# Changing a minibinder against a Hyphomicrobium CBS domain-containing protein

The target is a CBS domain-containing protein from Hyphomicrobium.

Target sequence: MIIGQILKSKARGVMTARPEDTIQEIALRLSSRKIGAIVIVGETGKVVGIISERDIIRLIAEHGAEALKMPASRGMTRNVVSCSETCTIDEIMDTMTRGRFRHLPVINDDALIGIVSIGDIVKHHTAEVELEVTAMRGYLATG

Starting binder: QSARDEAYAFFDRLRRNRRLSSREFRRDLRRLLRRIDEEFYDDEVFSLLLAFAVDFAANGGKLVIILHQ

Backbone model:
């Protein structure tokens, strides 16, 4: 199973924000869209960061009410690791585990086409493992 | 106890209108966030935690928006 198939199953467009958008605005977008992270794009449309629910919670824990007025650039991760739509679940699980990433933007030919979470990957990995076990049990029963 | 159980215990404490100072709230939030980072990928808990954190921070240490949902 590849990431492009997971993106189709989510059936959601890509939500982005600007580095100067406030943390309060970002939190509202995350909450209203029920998404865990937003990709931050610069003036040229290029990805400059990613900011998650966790990043916002961390800022509030560190700064209190002042966090809500801060720009997204204060809380975003700048060195964004991404994947392509042809990456496999196993490849992405390895990337997320090694880098301790909970979200990865999906980029194809320099175009942002989606975002995947570790929850998405675990959900589909669990289903894939269950199918393999079912097939293995069927094989053993005939062998 | 699981990090998920700790998160829901925190939510229950906040809902019972316990009057945590801003310092106590932030301390508890930091401790819970570190706990979740080590064990956890449940998007629902992060969404709830964000909602409580924003409501508390925006309303001077009181839950206003959440209680009127």
């Amino acid at each position: 199973m590849i990431i492009g198939q997971i993106l189709k199953s989510k059936a959601r467009g890509v939500m982005t924000a600007r580095p100067e958008d406030t943390i309060q605005e970002i939190a509202l977008r995350l909450s209203s869209r029920k998404i865990g992270a937003i990709v931050i794009v610069g003036e040229t449309g290029k990805v400059v960061g990613i900011i998650s629910e966790r990043d916002i919670i961390r800022l509030i824990a560190e700064h209190g009410a002042e966090a809500l007025k801060m720009p997204a650039s204060r809380g975003m991760t700048r060195n964004v690791v991404s994947c392509s739509e042809t990456c496999t679940i196993d490849e992405i699980m390895d990337t997320m585990t090694r880098g301790r990433f909970r979200h990865l933007p999906v980029i194809n030919d320099d175009a942002l086409i989606g975002i995947v979470s570790i929850g998405d990957i675990v959900k589909h990995h669990t289903a894939e493992v269950e199918l393999e076990v079912t097939a293995m049990r069927g094989y053993l029963a005939t062998g | 106890q699981s990090a998920r159980d700790e998160a829901y215990a925190f939510f229950d404490r906040l809902r019972r209108n316990r009057r945590l100072s801003s310092r106590e709230f932030r301390r508890d939030l930091r401790r819970l966030l570190r706990r979740i980072d080590e064990e956890f990928y449940d998007d629902e808990v992060f969404s709830l935690l964000l909602a409580f954190a924003v409501d508390f921070a925006a309303n001077g240490g009181k839950l206003v928006i959440i209680l009127h949902q």

Nothing here was measured in a lab: every structure and outcome is a computed prediction.

## Tyr33, Met40, Ile53 and Asn58

The first variant puts tyrosine in place of Leu33, methionine in place of Phe40, isoleucine in place of Ala53 and asparagine in place of Ala58. Leu33 lies against the target's Arg54, Ile57 and Arg58, and Phe40 makes a backbone hydrogen bond to its Arg102. Ala53 meets the target's Ile60, while Ala58 grazes its Leu68.

Introduced into the binder, these changes compromise predicted affinity and are dropped. Tyr33 and Ile53 keep the old partners, and Asn58 stays peripheral, but Met40 loses the hydrogen bond. That loss may matter, though no change is tested alone.

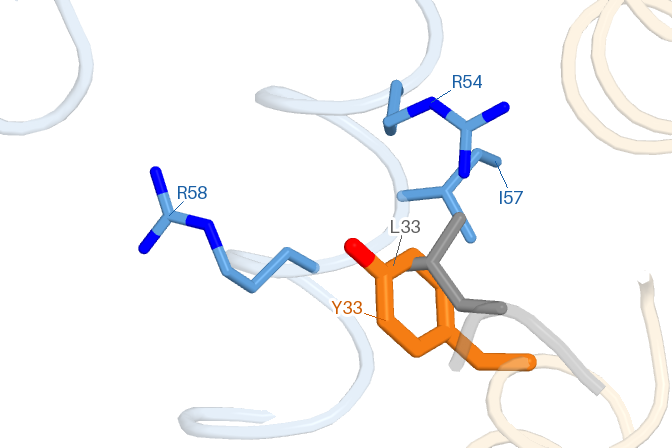
Tyrosine in place of Leu33 beside Arg54, Ile57 and Arg58, with the old side chain gray, the new one orange and the target's residues blue. Throughout, dashed lines are the polar contacts of just the one model drawn; a bond that most other predictions lack is treated as absent in the text.

## Isoleucine in place of Ala51

Ala51, in the binder's third helix, has no steady target contact. Under the variant with isoleucine here, interaction with the target is predicted to be disfavoured, so alanine stays. Ile51 only brushes the target's Ser31, which does little to explain the decline.

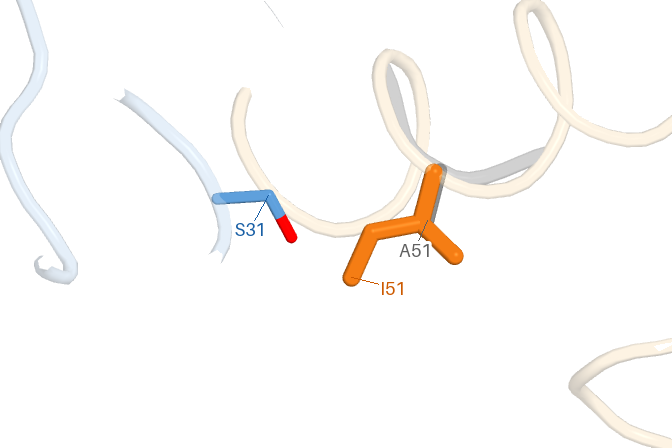
Isoleucine in place of Ala51, near the target's Ser31.

## Asn37, Tyr38, Trp40 and Tyr49

This variant has asparagine in place of Asp37, tyrosine in place of Glu38, tryptophan in place of Phe40 and tyrosine in place of Leu49. Asp37 forms a salt bridge with the target's Arg54, Phe40 bonds to its Arg102, and Leu49 rests on its Ile57. Glu38 has no steady partner.

The effect on predicted binding, judged against the starting design, is a large reduction, and the variant is discarded. No reliable bound structure emerges. Removing a paired charge and adding three large aromatics could each contribute.

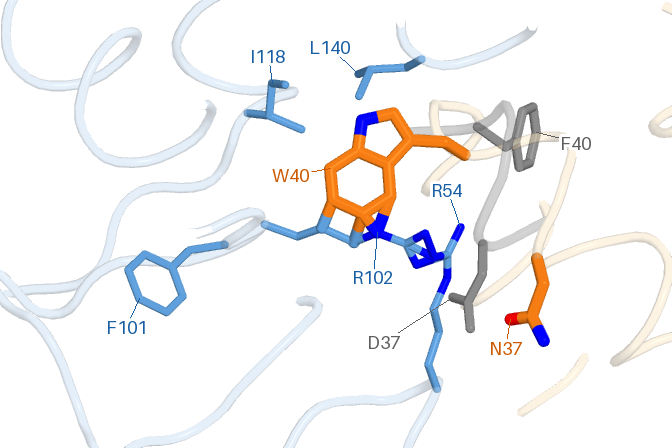
Tryptophan in place of Phe40 and asparagine in place of Asp37, with the target's Arg54, Phe101, Arg102 and Ile118.

## Methionine in place of Ile36

Ile36, in the binder's second helix, makes no lasting contact with the target. Consider methionine here, which tends to leave predicted binding alone. Met36 finds no partner either, so the swap of hydrophobic side chains probably matters little, although the binder's Asp43 gains a salt bridge to the target's Arg102. Ile36 stays.

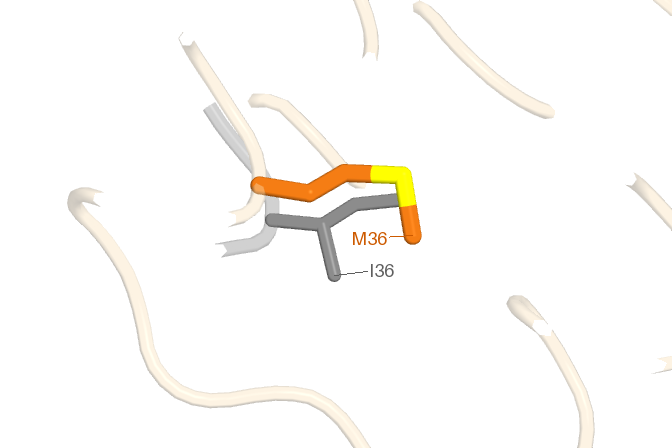
Methionine in place of Ile36, with no target residue close enough to draw.

## Phenylalanine in place of Arg30

The binder's Arg30 touches the target's Ala61 and hydrogen-bonds to its backbone. It seems that the variant with phenylalanine here binds less strongly in the prediction, so it is set aside. Phe30 lies against the target's Ala61 and Glu62 without the bond. A bulky, nonpolar ring may be a poor match for this polar end of a target helix.

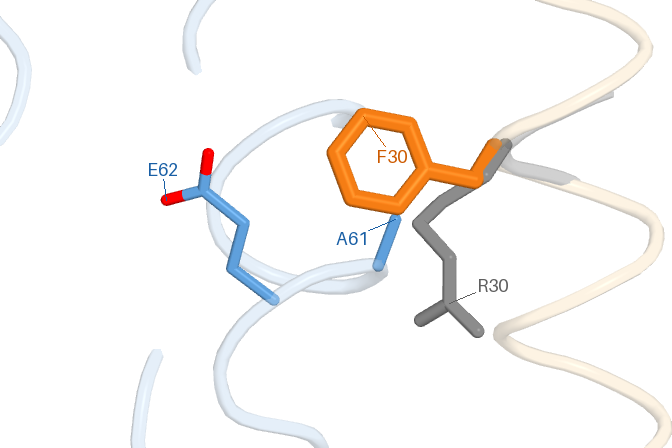
Phenylalanine in place of Arg30, beside the target's Ala61 and Glu62.

## Arginine in place of Phe46

Phe46, in the binder's third helix, lies across the target's Glu53 and Arg54. Where arginine replaces it, this binder's predicted affinity slips, and Phe46 is retained. Arg46 still touches the target's Glu53, but brings a positive charge close to its Arg102. Repulsion and the loss of a flat packing surface are likely causes.

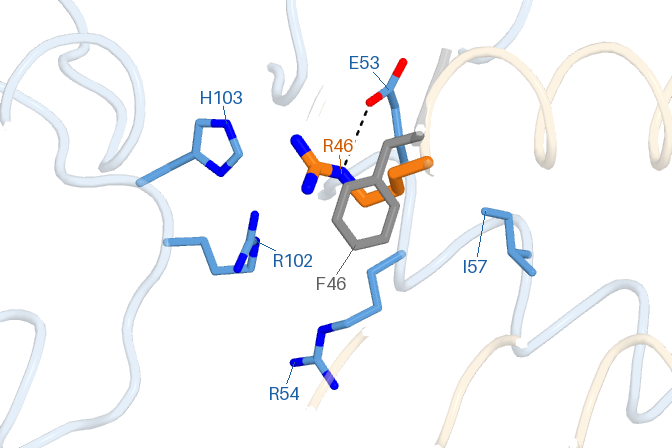
Arginine in place of Phe46, among the target's Glu53, Arg54, Ile57, Arg102 and His103.

## Glu28, Ile51 and Ile67

Next come glutamate in place of Asp28, isoleucine in place of Ala51 and isoleucine in place of Leu67. None of the old residues steadily touches the target.

Introduced into the binder, the trio improves predicted affinity and becomes the best design so far. Only Ile51 reaches the target, skimming Ser31. Elsewhere, the binder's Phe40 now meets the target's Met96 and Arg100, and Asp37 gains a backbone hydrogen bond to that arginine. The benefit may be an indirect shift in fit. Ile51 fared worse alone, so its effect appears to be outweighed or altered by the other changes.

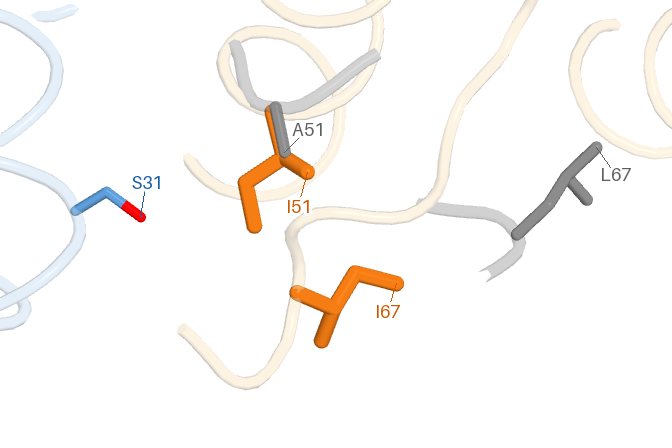
Isoleucine in place of both Ala51 and Leu67, with the target's Ser31.

## Glutamate in place of Asp37

The binder's Asp37 now forms salt bridges with the target's Arg54 and Arg102, and a backbone hydrogen bond to its Arg100. Under the glutamate variant, interaction is predicted to be strongly disfavoured, so aspartate stays.

Glu37 pairs with the target's Arg54 and Arg58, abandoning Arg100 and Arg102. The charge is unchanged, which suggests that one extra methylene carries it to the wrong place.

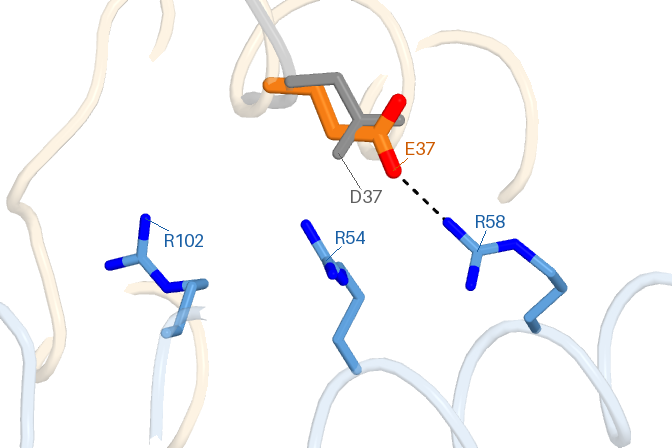
Glutamate in place of Asp37, with the target's Arg54, Arg58 and Arg102.

## Isoleucine in place of Phe52

Phe52 sits in the binder's third helix without a steady target partner. The effect of isoleucine here on predicted binding, judged against the best design so far, is an improvement, and it is carried forward. Ile52 also stays off the target, so contacts do not explain the gain. Packing within the binder is one possibility.

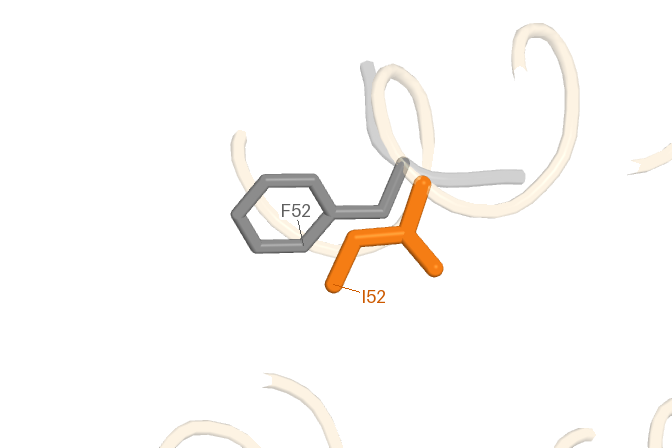
Isoleucine in place of Phe52, with no target residue in drawing range.

## Ala11, Ile20, Ser30 and Leu45

This variant carries alanine in place of Phe11, isoleucine in place of Leu20, serine in place of Arg30 and leucine in place of Val45. Only Arg30 engages the target, bonding to the backbone of Ala61.

Consider the four together, which tend to improve predicted binding and are all kept. Ser30 only grazes the target's Ala61, and the other three remain off the interface, while the binder's Asp37 gains a backbone hydrogen bond to the target's Arg102. No single change can be credited, but Arg30's bond appears dispensable here.

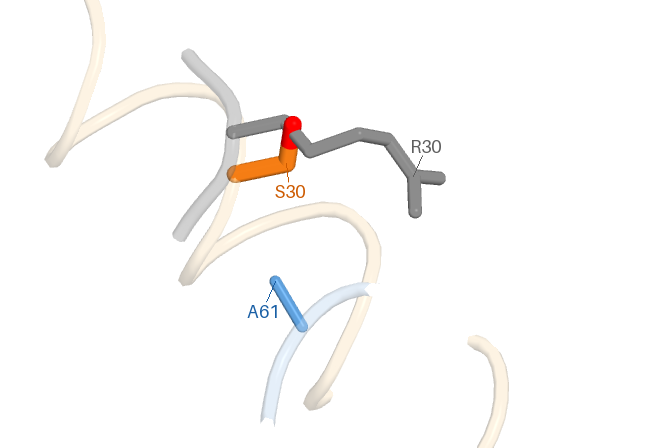
Serine in place of Arg30, near the target's Ala61.

## Arginine in place of Asp37

The binder's Asp37 bridges the target's Arg54 and Arg102, with backbone hydrogen bonds to its Arg100 and Arg102. It seems that the arginine variant binds less strongly in the prediction than the best design so far, which stands. Arg37 loses all these bonds and scarcely reaches the target's Arg54, as might be expected of a positive side chain facing a positive patch.

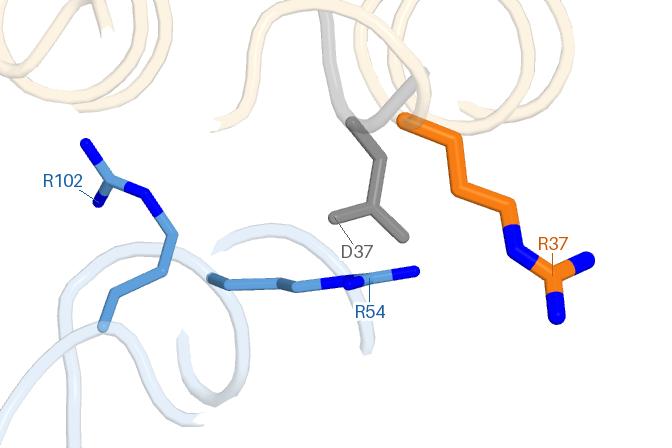
Arginine in place of Asp37, with the target's Arg54 and Arg102.

## Glu26, Tyr29, Arg37 and Asp47

Here the binder takes glutamate in place of Arg26, tyrosine in place of Leu29, arginine in place of Asp37 and aspartate in place of Ser47. Arg26 bonds to the backbone of the target's Glu62, and Leu29 covers its Ile57, Ile60 and Ala61. Asp37 holds the two target arginines, and Ser47 hydrogen-bonds to the target's Glu53.

Where these changes are made, predicted affinity falls steeply, and none is kept. The complex cannot be modelled with confidence. Arg37 is already unfavourable alone, and the two new acids would probably face target glutamates.

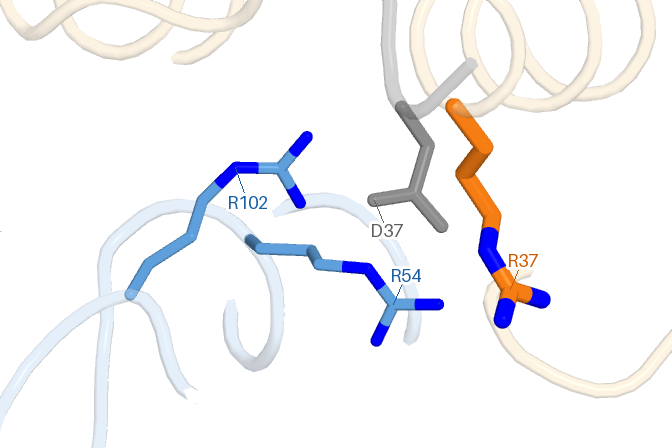
Arginine in place of Asp37, laid onto the earlier design's pose beside the target's Arg54 and Arg102.

## Gln36, Ser41, Tyr51 and Glu53

The changes are glutamine in place of Ile36, serine in place of Tyr41, tyrosine in place of Ile51 and glutamate in place of Ala53. Ile36 and Ile51 lightly touch the target's Arg102 and Ser31, respectively. Tyr41 bonds to its Thr97 and covers its Ile118 and Val122, while Ala53 meets its Ile60.

Introduced into the binder, this set severely compromises predicted affinity and is rejected. With no trustworthy pose, the cause is uncertain. Ser41 would uncover a hydrophobic patch, and the binder's Glu53 would press a charge against a nonpolar side chain.

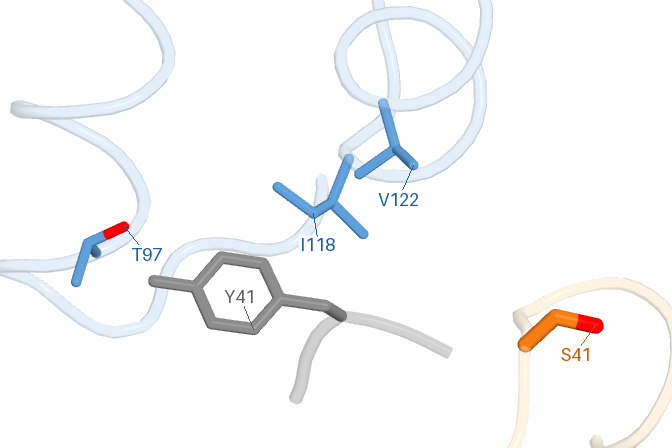
Serine in place of Tyr41, laid onto the earlier design's pose with the target's Thr97, Ile118 and Val122.

## Threonine in place of Val64

Val64 lies in a binder loop with no steady target contact. Under the threonine variant, interaction is predicted to be favoured, making this the best design so far. Thr64 is similar in shape but more polar, and also has no target partner, so the contacts leave the gain unexplained.

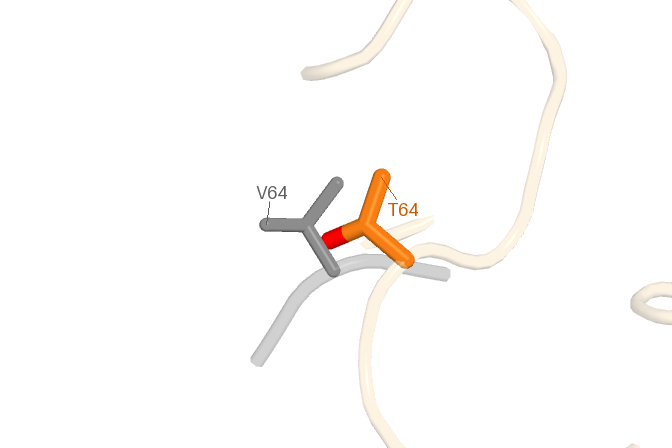
Threonine in place of Val64, with no target residue near enough to show.

## Phenylalanine in place of Tyr41

The binder's Tyr41 rests on the target's Thr97, Ile118 and Val122 and hydrogen-bonds to the threonine. The effect of phenylalanine here on predicted binding is about neutral, and tyrosine stays. Phe41 loses the target's Thr97 but keeps both hydrophobic partners, suggesting that the ring matters more than the hydroxyl.

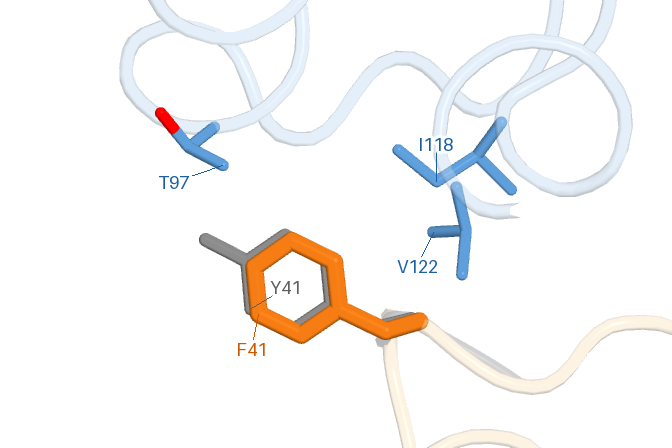
Phenylalanine in place of Tyr41, with the target's Thr97, Ile118 and Val122.

## Tyrosine in place of Leu49

Leu49, in the binder's third helix, sits against the target's Ile57. Consider tyrosine here, which tends to worsen predicted binding and is not adopted. Tyr49 hardly meets that isoleucine, and the binder's Phe46 loses contact with the target's Glu53. Despite some new contacts elsewhere, the rigid ring probably fits less well than an aliphatic chain.

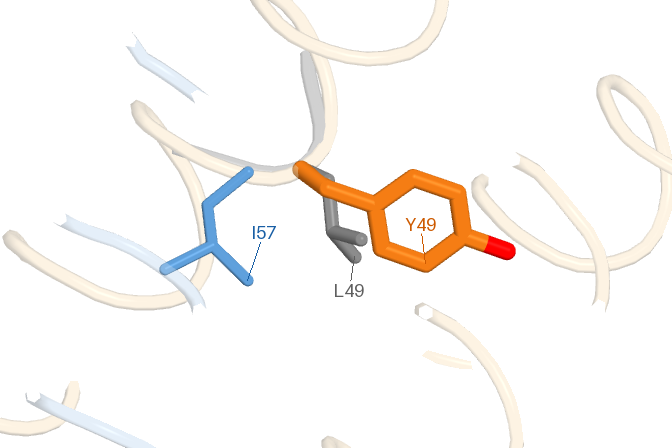
Tyrosine in place of Leu49, near the target's Ile57.

## Val29, Trp33, Tyr40 and Met49

This variant has valine in place of Leu29, tryptophan in place of Leu33, tyrosine in place of Phe40 and methionine in place of Leu49. All three leucines touch the target's Ile57. Phe40 nestles among its Met96, Thr97, Arg100, Phe101, Arg102 and Ile118.

It seems that the variant binds far less strongly in the prediction than the best design so far, so it is dropped. Val29 reaches only the target's Ala61, while Met49 keeps the old contact. Trp33 and Tyr40 add hydrogen bonds to the target's backbone, but Tyr40 packs less widely. The new bonds apparently cannot repay the lost packing, though blame cannot be divided.

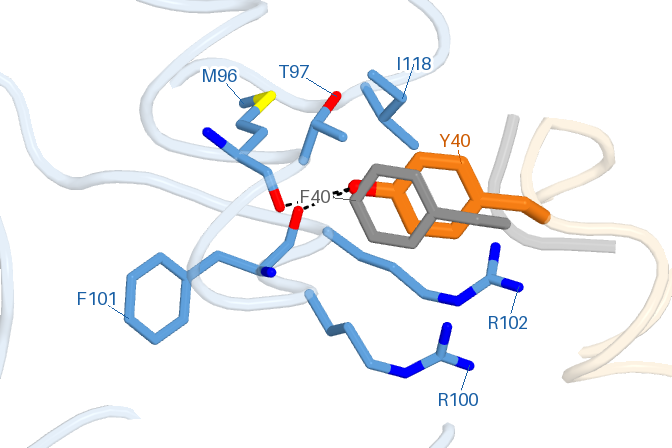
Tyrosine in place of Phe40, among the target's Met96, Thr97, Arg100, Phe101, Arg102 and Ile118.

## Phe29, Trp40 and Gly58

Now the binder takes phenylalanine in place of Leu29, tryptophan in place of Phe40 and glycine in place of Ala58. Leu29 spans the target's Ile57, Ile60 and Ala61, Phe40 fills the site around its Met96 and Ile118, and Ala58 skims its Gln24 and Leu68.

Where these changes are made, predicted affinity drops sharply, and they are discarded. Trp40 keeps most of the old contacts, but Phe29 retains only the target's Ile57, and the binder's Phe25 loses the target's Ile60. The larger rings may unseat the second helix, and glycine may loosen the third.

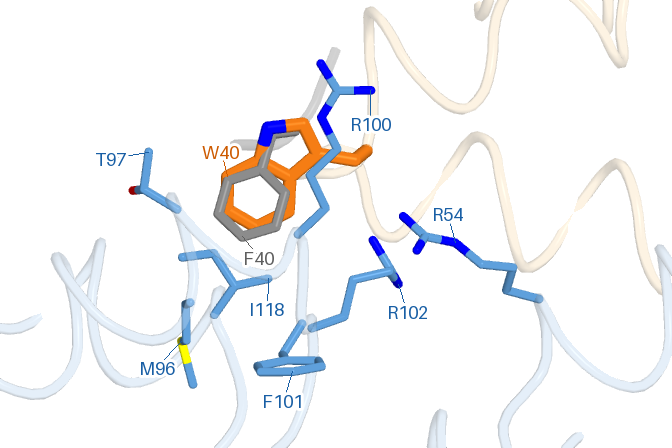
Tryptophan in place of Phe40, with the target's Met96, Thr97, Arg100, Phe101, Arg102 and Ile118.

## Proline in place of Asp37

The binder's Asp37 pairs with the target's Arg54 and Arg102 and makes a backbone hydrogen bond to the latter. Introduced into the binder, proline compromises predicted affinity, so aspartate remains. Pro37 has no steady target contact, and the binder's Asp43 lets go of the target's Ile118 and Gly119. Proline removes the charge and may also distort the helix leading into this loop.

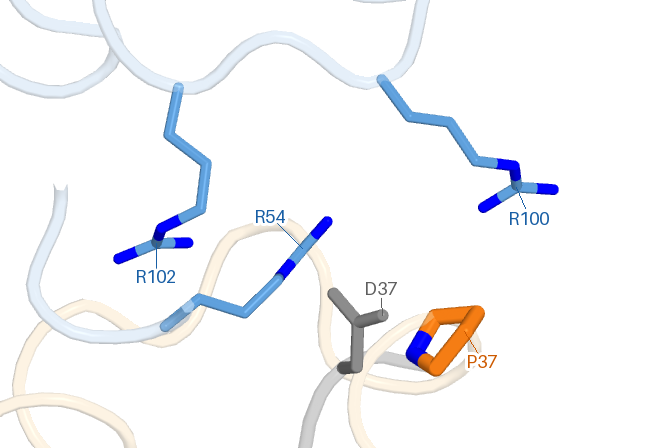
Proline in place of Asp37, with the target's Arg54, Arg100 and Arg102.

## What the predictions favour against this target

The best design overall is the Thr64 variant, which also carries Ala11, Ile20, Glu28, Ser30, Leu45, Ile51, Ile52 and Ile67. It is predicted to bind far better than the starting design, with a confidently modelled interface.

Final binder: QSARDEAYAFADRLRRNRRISSREFRRELSRLLRRIDEEFYDDELFSLLLIIAVDFAANGGKLTIIIHQ

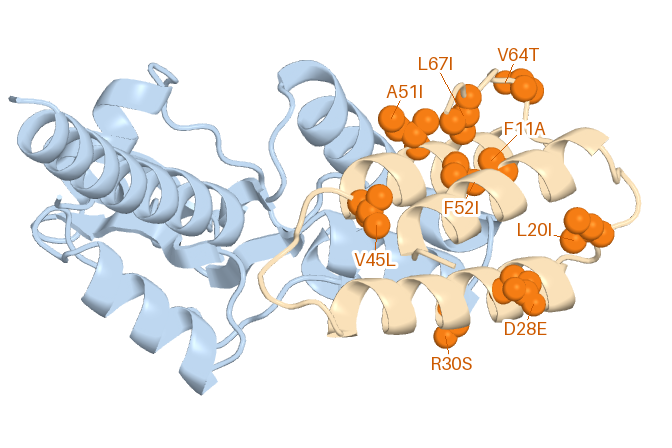
The final complex, with the target pale blue, the binder pale orange and side chains that differ from the start as orange spheres.

Every retained change lies at the edge of the interface or off it, so the predictions favour preserving the central contacts while varying their surroundings.

The target's helical face around Ile57 and Ile60 suits close hydrophobic packing, supplied by the binder's Phe25, Leu29, Leu33, Phe46, Leu49, Leu50 and Ala53. The binder's Arg26 and Ser47 add hydrogen bonds to the target's Glu62 backbone and Glu53.

The target's Arg54 and Arg102 favour a short acid at binder position 37, where glutamate, arginine and proline each lower predicted affinity. In the following binder loop, Phe40 fits the site around the target's Met96, although its replacements are only tested in groups. Position 41 accepts either tyrosine or phenylalanine over the target's Ile118 and Val122.

The predictions argue against positive charge near the target's Arg102, against phenylalanine at binder position 30 or tyrosine at 49, and against changing several central contacts at once.